User: A phenylalanine sits beside a tyrosine on one helix of my target, a nucleotidyltransferase from a Bacteroidota bacterium, and a nanobody is modelled against that site.

The target sequence is: MNKYILNTLLEELPHLRQKFNVEELGIFGSGLNVPLDKANDLDFFIKFKRPVGLKYFELIDYLEKIFNKKVDVITPEGLKSIKNKTIKDNISNSILYVN

The starting nanobody is: EVQLQASGGGLVQAGGSLRLSCAASRSDLDFIREGWYRQAPGKQRELVASINIDGFKYYPDSVKGRFAISRDNAENTVYLQMNSLKPEDTAVYYCNTRLILSGEFWGQGTQVTVSS

A model of the two together, with the target as the first chain:
């Protein structure tokens, strides 16, 4: 597990909660198990306190600047709409939540 | 591997409209985010429209109100409706799809030329 990513997110949580209305934040995909310099993309699961609209894309830009990597964000609604059940189940069962 | 095919470019007079299409080679794809980018000679590639899996859409100020992105899920095709075109919109336009856990894929460019 990449402790740099986890520690950075823990440090950023208050700002993410306040500015971007983040309620829950998790990591999945390759960011869990490979060094940051070897990960192509970082994958986050994010639940927002209320509909986020344009802040969704601002949040992606913010996270990409922090980690200098491409960032994907999926919401609970996005997760539910995944058509491939194997992918949906793998993500649902692998999310590492940041408290 | 996903292949994206962009089409619909061409020559149009200022004030005119064009509709770009980007068709994916596979059906039943789970995208996280799709977009249209453009690159004019001597400039960096820039995002002009994005749509995510939740249906949220983004446009930079330079095209907001003139461009509209949409997706046809049955055809696995993303569209860019470009209205009120200006000579400054002249560029090669590229479509892009980011698939869940599978990375990013780019279409071939399609030239849009707006004459004054």
């Amino acid at each position: 597990m990449n402790k740099y990513i986890l520690n950075t997110l823990l440090e950023e949580l208050p700002h993410l909660r306040q500015k971007f209305n983040v309620e829950e934040l998790g990591i999945f995909g390759s960011g869990l198990n490979v060094p940051l310099d070897k990960a192509n993309d970082l994958d986050f699961f994010i639940k927002f306190k209320r509909p986020v609209g344009l802040k969704y894309f601002e949040l992606i830009d913010y996270l990409e600047k922090i980690f200098n990597k491409k960032v994907d964000v999926i919401t609970p609604e996005g997760l539910k709409s995944i058509k491939n059940k194997t992918i949906k189940d793998n993500i649902s069962n692998s999310i590492l939540y940041v408290n | 591997e996903v292949q994206l095919q962009a089409s619909g470019g061409g020559l149009v007079q200022a004030g005119g409209s064009l509709r770009l299409s980007c068709a994916a080679s596979r059906s039943d794809l789970d995208f996280i985010r799709e977009g249209w980018y453009r690159q004019a000679p001597g400039k960096q590639r820039e995002l002009v429209a994005s749509i995510n899996i939740d249906g949220f859409k983004y446009y930079p100020d330079s095209v907001k109100g003139r461009f509209a992105i949409s997706r046809d899920n049955a055809e696995n095709t993303v569209y860019l409706q470009m209205n009120s075109l200006k000579p400054e919109d002249t560029a090669v336009y590229y479509c892009n799809t980011r698939l869940i856990l599978s990375g990013e894929f780019w279409g071939q460019g399609t030239q849009v030329t707006v004459s004054s």

How do they meet?

Model: Nothing here comes from an assay; all structures and effects on binding are computed. Numbering is sequential along each chain, not an antibody scheme. The binder's CDR2 covers that aromatic pair, Tyr56 and Phe57, while CDR1 reaches the target's Lys83 loop and CDR3 meets acidic and hydrophobic residues. Each candidate is compared with the reference, the best design so far.

User: What is the net effect on binding of L101F, in CDR3?

Model: A predicted net loss. The binder's Leu101 rests against the target's Phe28 and Ile91. Phenylalanine keeps both and adds Gly29, so lost contacts don't explain it; the rigid ring may fit awkwardly.

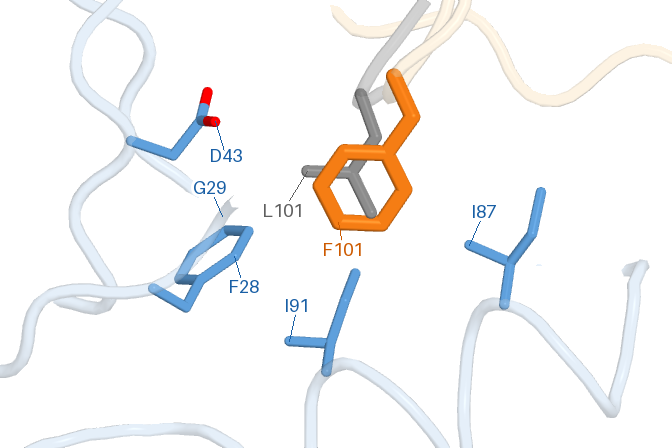
L101F is shown near the target's Phe28, Gly29 and Ile91, with the old side chain gray, the new one orange and target residues blue. Dashes in these pictures mark polar contacts in a single prediction; the text goes by what most predictions agree on, which may be fewer bonds.

User: Tighter or looser binding after R33N, in CDR1?

Model: Neither, as predicted. The binder's Arg33 lies against the target's Ile60, whereas asparagine only grazes Asp72. Small gains and losses elsewhere may balance out.

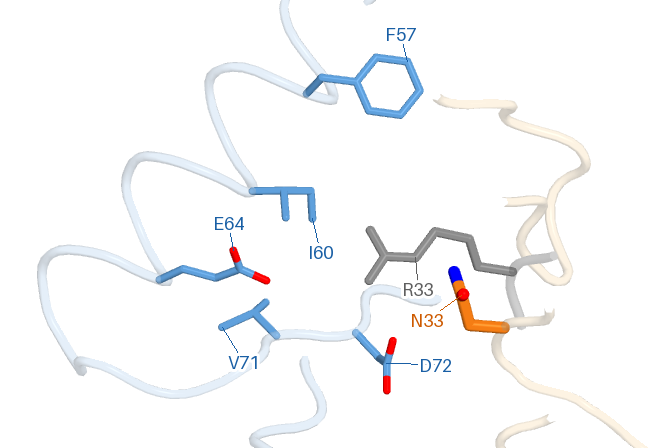
R33N is shown near the target's Ile60 and Asp72.

User: With D54S in CDR2, would the complex be more or less stable?

Model: Less stable, by prediction. The binder's Asp54 nestles against the target's Thr75 and hydrogen-bonds to it and to the Gly78 backbone. Serine keeps only the Gly78 bond. Losing Thr75 apparently outweighs escaping the like charge of nearby Glu77.

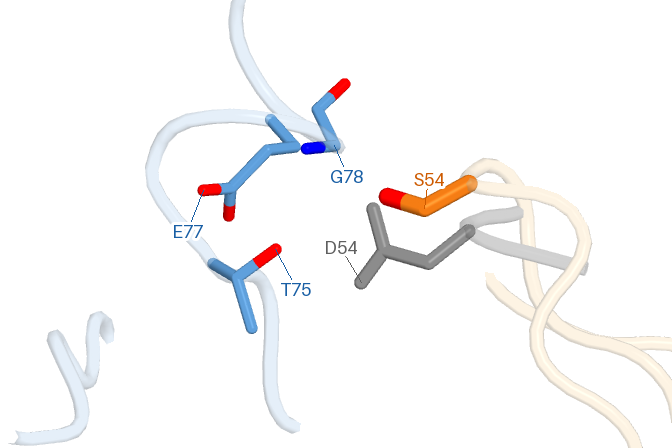
D54S is shown with the target's Thr75, Glu77 and Gly78.

User: What do D30E in CDR1 and D54L together do to binding?

Model: They bring a large predicted loss, and the candidate cannot be placed reliably on the target. The binder's Asp30 normally hydrogen-bonds to the backbone of the target's Lys83 and Asn84. Glutamate may be too long for that, and leucine cannot make Asp54's side-chain bonds, but their shares are unknown.

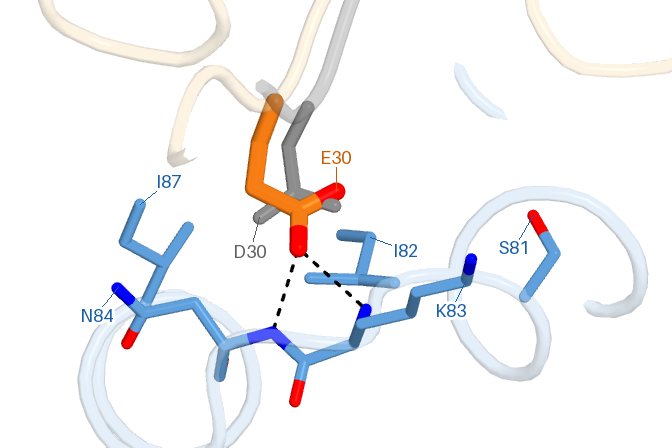
D30E is shown near the target's Ile82, Lys83 and Asn84.

User: Tighter or looser with L29F and R33Y, both in CDR1?

Model: Neither, really, in the prediction. The binder's Leu29 makes a backbone hydrogen bond to the target's Lys83, which phenylalanine merely brushes. Tyr33 leaves the target's Ile60 and skims Asp72. Neither ring seems to find a surface to cover.

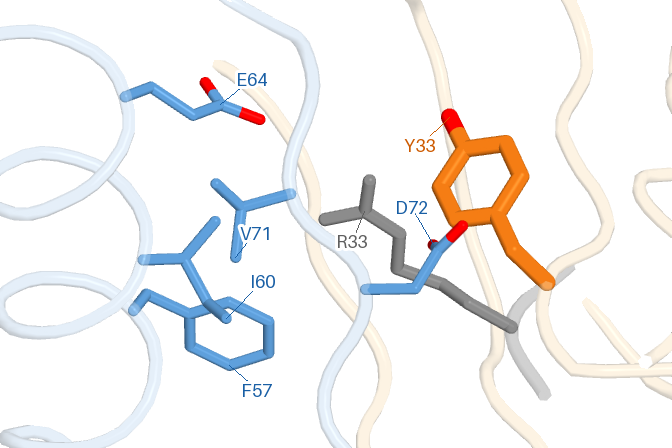
R33Y is shown near the target's Ile60 and Asp72.

User: Would K57S, in CDR2, make the complex more or less stable?

Model: It is predicted to be about equally stable. The binder's Lys57 hardly reaches the target's Leu54 and Phe57, and serine just grazes Phe57, suggesting a peripheral position.

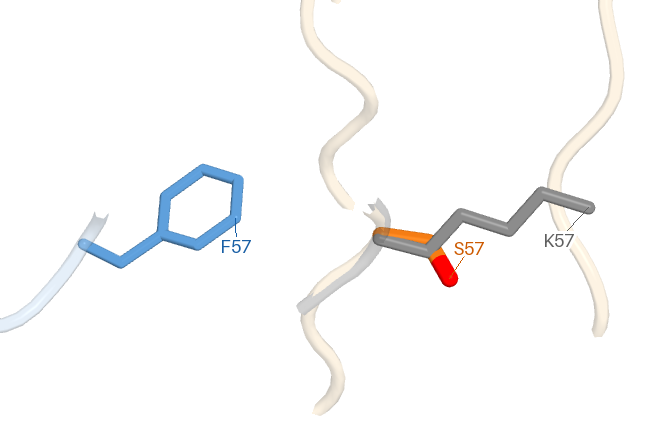
K57S is shown beside the target's Phe57.

User: What is the net effect of L29W?

Model: No net effect is predicted. The backbone bond to the target's Lys83 gives way to a glancing touch, and the large indole finds no other partner. This side chain probably contributes little.

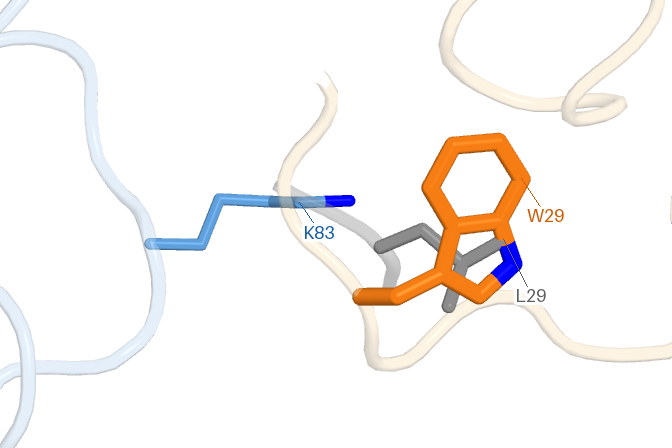
L29W is shown beside the target's Lys83.

User: Is binding tighter or looser after L101P?

Model: Predicted binding is much the same. Proline trades the target's Phe28 and Ile91 for Ile87, while the binder's neighbouring Ile100 picks up Ile91. The loop seems able to share out its hydrophobic contacts differently.

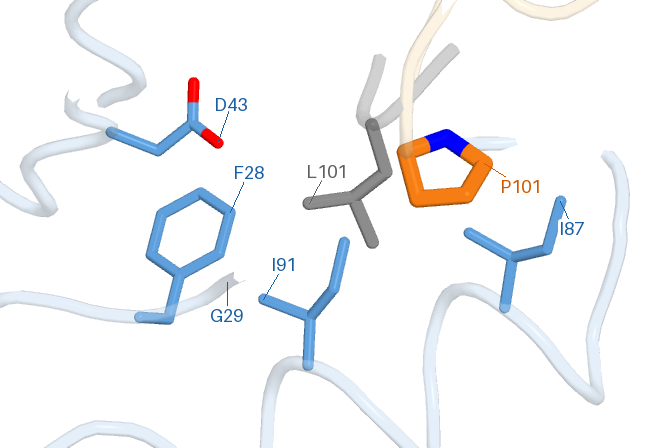
L101P is shown near the target's Phe28, Ile87 and Ile91.

User: If Y58W went into CDR2, how would stability compare?

Model: It comes out about equal in the prediction. Tyrosine and tryptophan both lean on the target's Phe57, and the larger ring reaches no new partner.

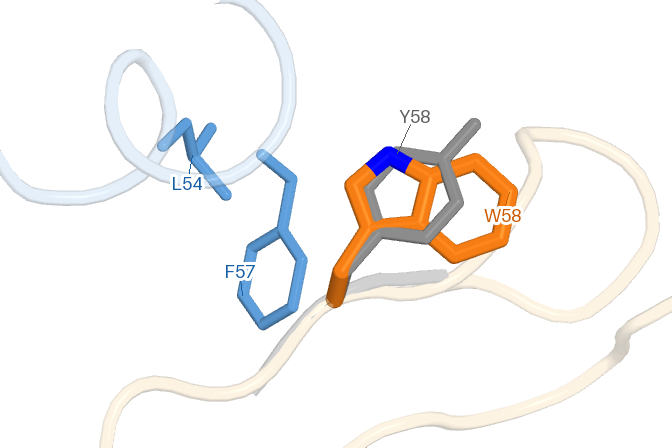
Y58W is shown with the target's Leu54 and Phe57.

User: What does F56Y, in CDR2, do to binding overall?

Model: It gives a predicted net gain, and this candidate becomes the reference. The binder's ring stays against the target's Tyr56 and Phe57 but exchanges Val52 for Gly53. The hydroxyl makes no evident hydrogen bond, so the benefit may come from subtle reseating; the binder's Ile100 also gains the target's Phe28 and Ile91.

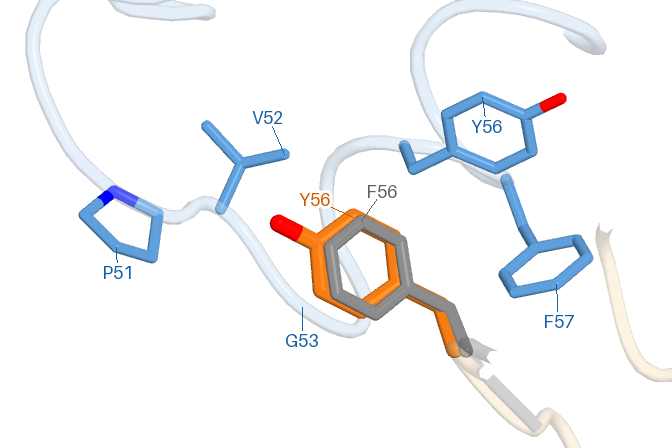
F56Y is shown with the target's Val52, Gly53, Tyr56 and Phe57.

User: Tighter or looser after I100M, in CDR3?

Model: Much looser, as predicted. The binder's Ile100 touches the target's Phe28 and Ile91; methionine touches Ile82, Ile87 and Ile91. These contacts don't explain so large a drop, though a stiff, branched side chain may brace the loop better than a flexible one.

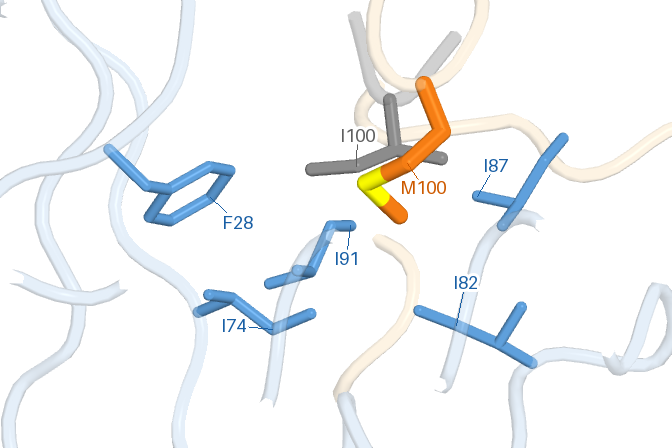
I100M is shown among the target's Phe28, Ile82, Ile87 and Ile91.

User: Would D30S with Y56R leave the complex more or less stable?

Model: Far less stable, by prediction. The binder's Ser30 lacks the aspartate's bonds to the backbone of the target's Lys83 and Asn84, and Arg56 makes no lasting contact where tyrosine covered the aromatic pair. The binder's Asn52 also loses its hydrogen bond to the target's Tyr56. Either change could be responsible.

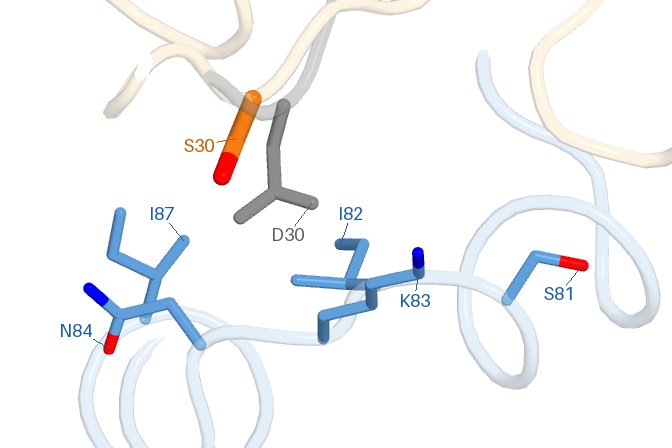
D30S is shown near the target's Lys83, Asn84 and Ile87.

User: What is the net effect of L29F combined with L101K?

Model: A large predicted loss. The binder's Phe29 again only brushes the target's Lys83. Lys101 gives up the target's Phe28 and Ile91, scarcely reaching Ile87 and Asn90, and the binder's Ile100 loses those same two partners. A charge at this oily patch is the likelier cause, since L29F was tolerated alongside R33Y, but it is not isolated here.

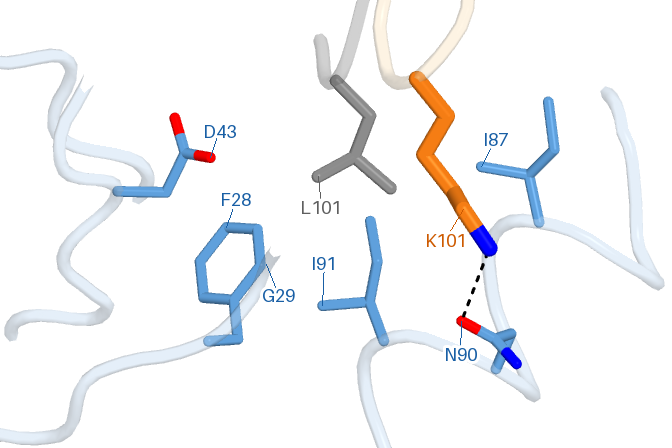
L101K is shown near the target's Phe28, Ile87, Asn90 and Ile91.

User: Tighter or looser with R33P and Y58H?

Model: Much looser in the prediction, with no trustworthy arrangement of the complex. In the reference, the binder's Arg33 meets the target's Phe57 and Ile60, and Tyr58 meets Leu54 and Phe57. Proline may distort CDR1, and histidine offers less hydrophobic surface, but the two effects cannot be separated.

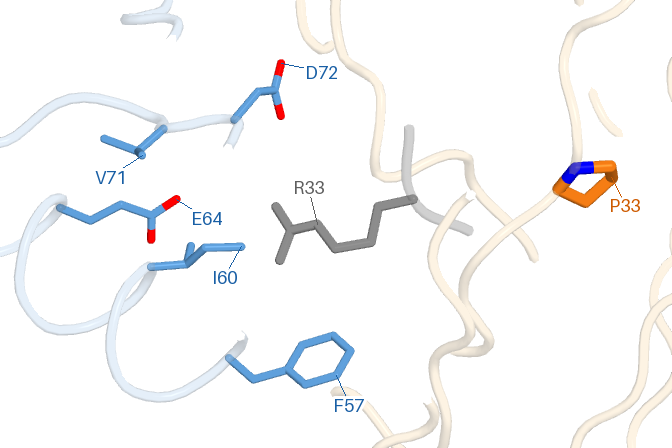
R33P, laid onto the earlier design's pose, is shown near the target's Phe57 and Ile60.

User: If I32M went into CDR1, would the complex be more or less stable?

Model: More stable, by prediction, so this becomes the reference and F56Y is carried along. The binder's Ile32 lies along the target's strand at Asp72, Val73 and Ile74. Methionine keeps Asp72 and reaches Phe28, probably thanks to its longer, flexible chain. The binder's Ile53 takes over Ile74, and its Asp54 adds a bond to the Thr75 backbone.

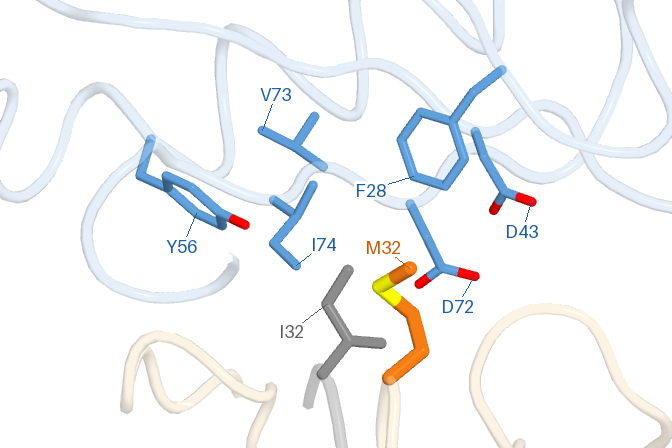
I32M is shown with the target's Phe28, Asp72, Val73 and Ile74.

User: And the net effect of M32P?

Model: A large predicted loss. Proline loses the target's Phe28 and only skims Asp72 and Ile74, and those gains by the binder's Ile53 and Asp54 disappear. It is probably too short, and may also constrain the loop.

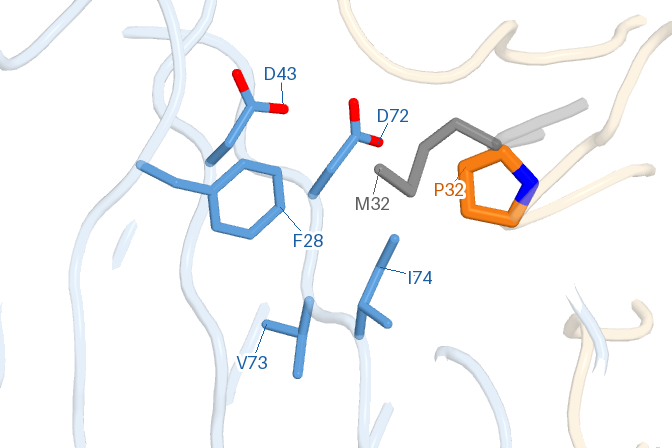
M32P is shown with the target's Phe28, Asp72 and Ile74.

User: Tighter or looser after K57Q and Y58R?

Model: Tighter, as predicted, and both changes enter the reference. The binder's Gln57, like lysine, hardly touches the target's Phe57. Arg58 keeps tyrosine's contact with that ring and adds a salt bridge to the target's Asp61. That bridge is a plausible explanation, though neither change is tested alone.

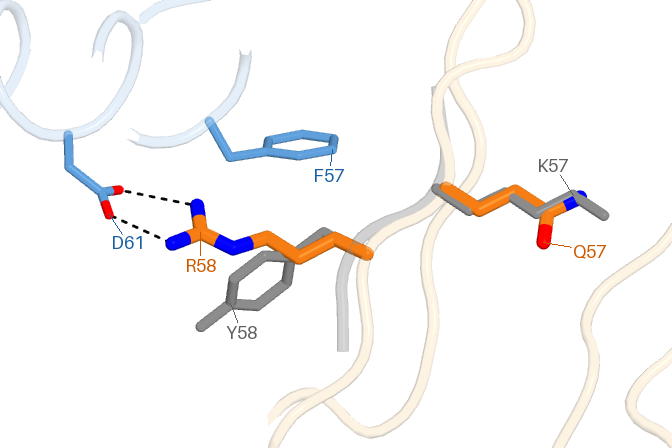
Y58R and K57Q are shown with the target's Phe57 and Asp61.

User: With N52Y in CDR2, is the complex more or less stable?

Model: It is predicted to be less stable. The binder's Asn52 hydrogen-bonds to the target's Tyr56; tyrosine instead presses against Tyr56 and Phe57. Although the binder's Asp54 picks up a bond to that target tyrosine, a small polar residue seems to fit position 52 better than another ring.

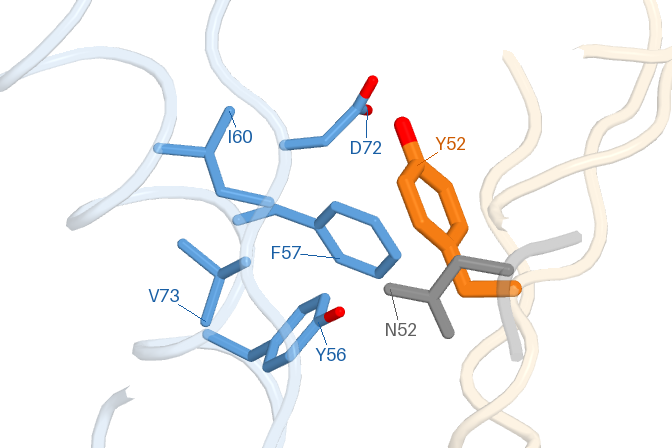
N52Y is shown with the target's Tyr56 and Phe57.

User: What is the net effect of Y56P?

Model: A predicted net loss. Proline still touches the target's Tyr56 and Phe57, but presumably covers them less well than an aromatic ring. Farther away, the binder's Met32 loses the target's Phe28, and its Leu101 loses Asn90.

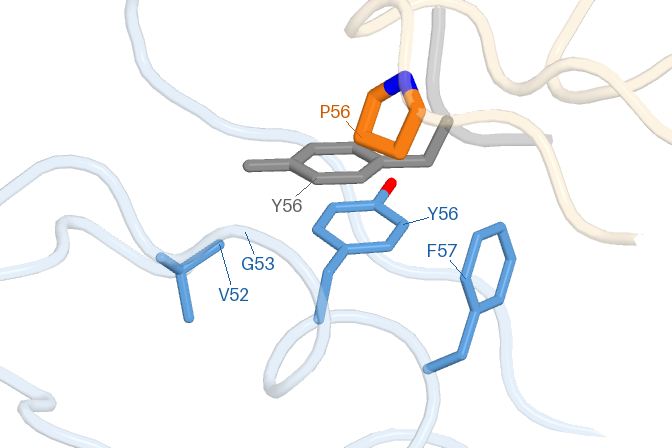
Y56P is shown with the target's Tyr56 and Phe57.

User: Which design comes out best overall?

Model: The one carrying I32M, F56Y, K57Q and Y58R. Its predicted binding is far better than the starting design's, and its interface is modelled with confidence.

Its sequence is: EVQLQASGGGLVQAGGSLRLSCAASRSDLDFMREGWYRQAPGKQRELVASINIDGYQRYPDSVKGRFAISRDNAENTVYLQMNSLKPEDTAVYYCNTRLILSGEFWGQGTQVTVSS

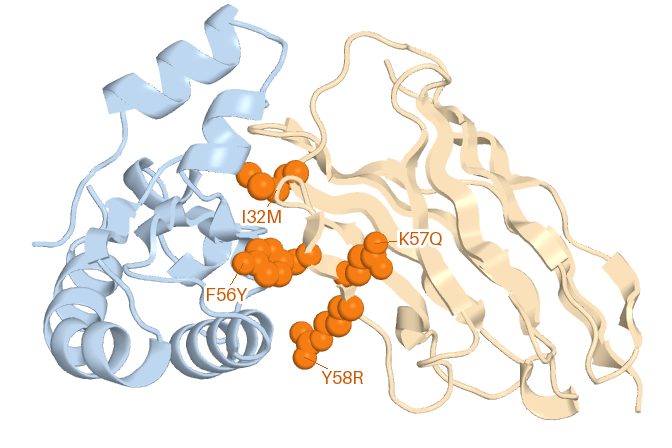
The whole final complex is shown with the target pale blue, the binder pale orange and the side chains that differ from the start as orange spheres.

User: So what does this target want from a binder?

Model: Around the target's Tyr56 and Phe57, the predictions favor tyrosine at binder position 56 and a small hydrogen-bonding asparagine at 52. Arginine at 58, introduced with Gln57, spans the target's Phe57 and Asp61. They also favor keeping the binder's Asp54 for the target's Thr75 and Gly78, and Asp30 for the Lys83 and Asn84 backbone, although Asp30 is never changed alone.

The hydrophobic surface from the target's Phe28 to Ile82, Ile87 and Ile91 is best served by the binder's Met32, Ile100 and Leu101. The binder's Arg98, never varied, pairs with the target's Asp41, Asp43 and Asp72. Its Arg33 also bridges to Asp41 and Asp72 in the final model, though it appears replaceable in the starting design. Binder positions 29 and 57 look tolerant.

The predictions argue against proline at binder positions 32 or 56, tyrosine at 52, serine at 54, methionine at 100 and phenylalanine at 101. With less certainty, because they come in paired changes, they also disfavor proline at 33 and positive charges at 56 or 101, where the target offers mostly hydrophobic surface.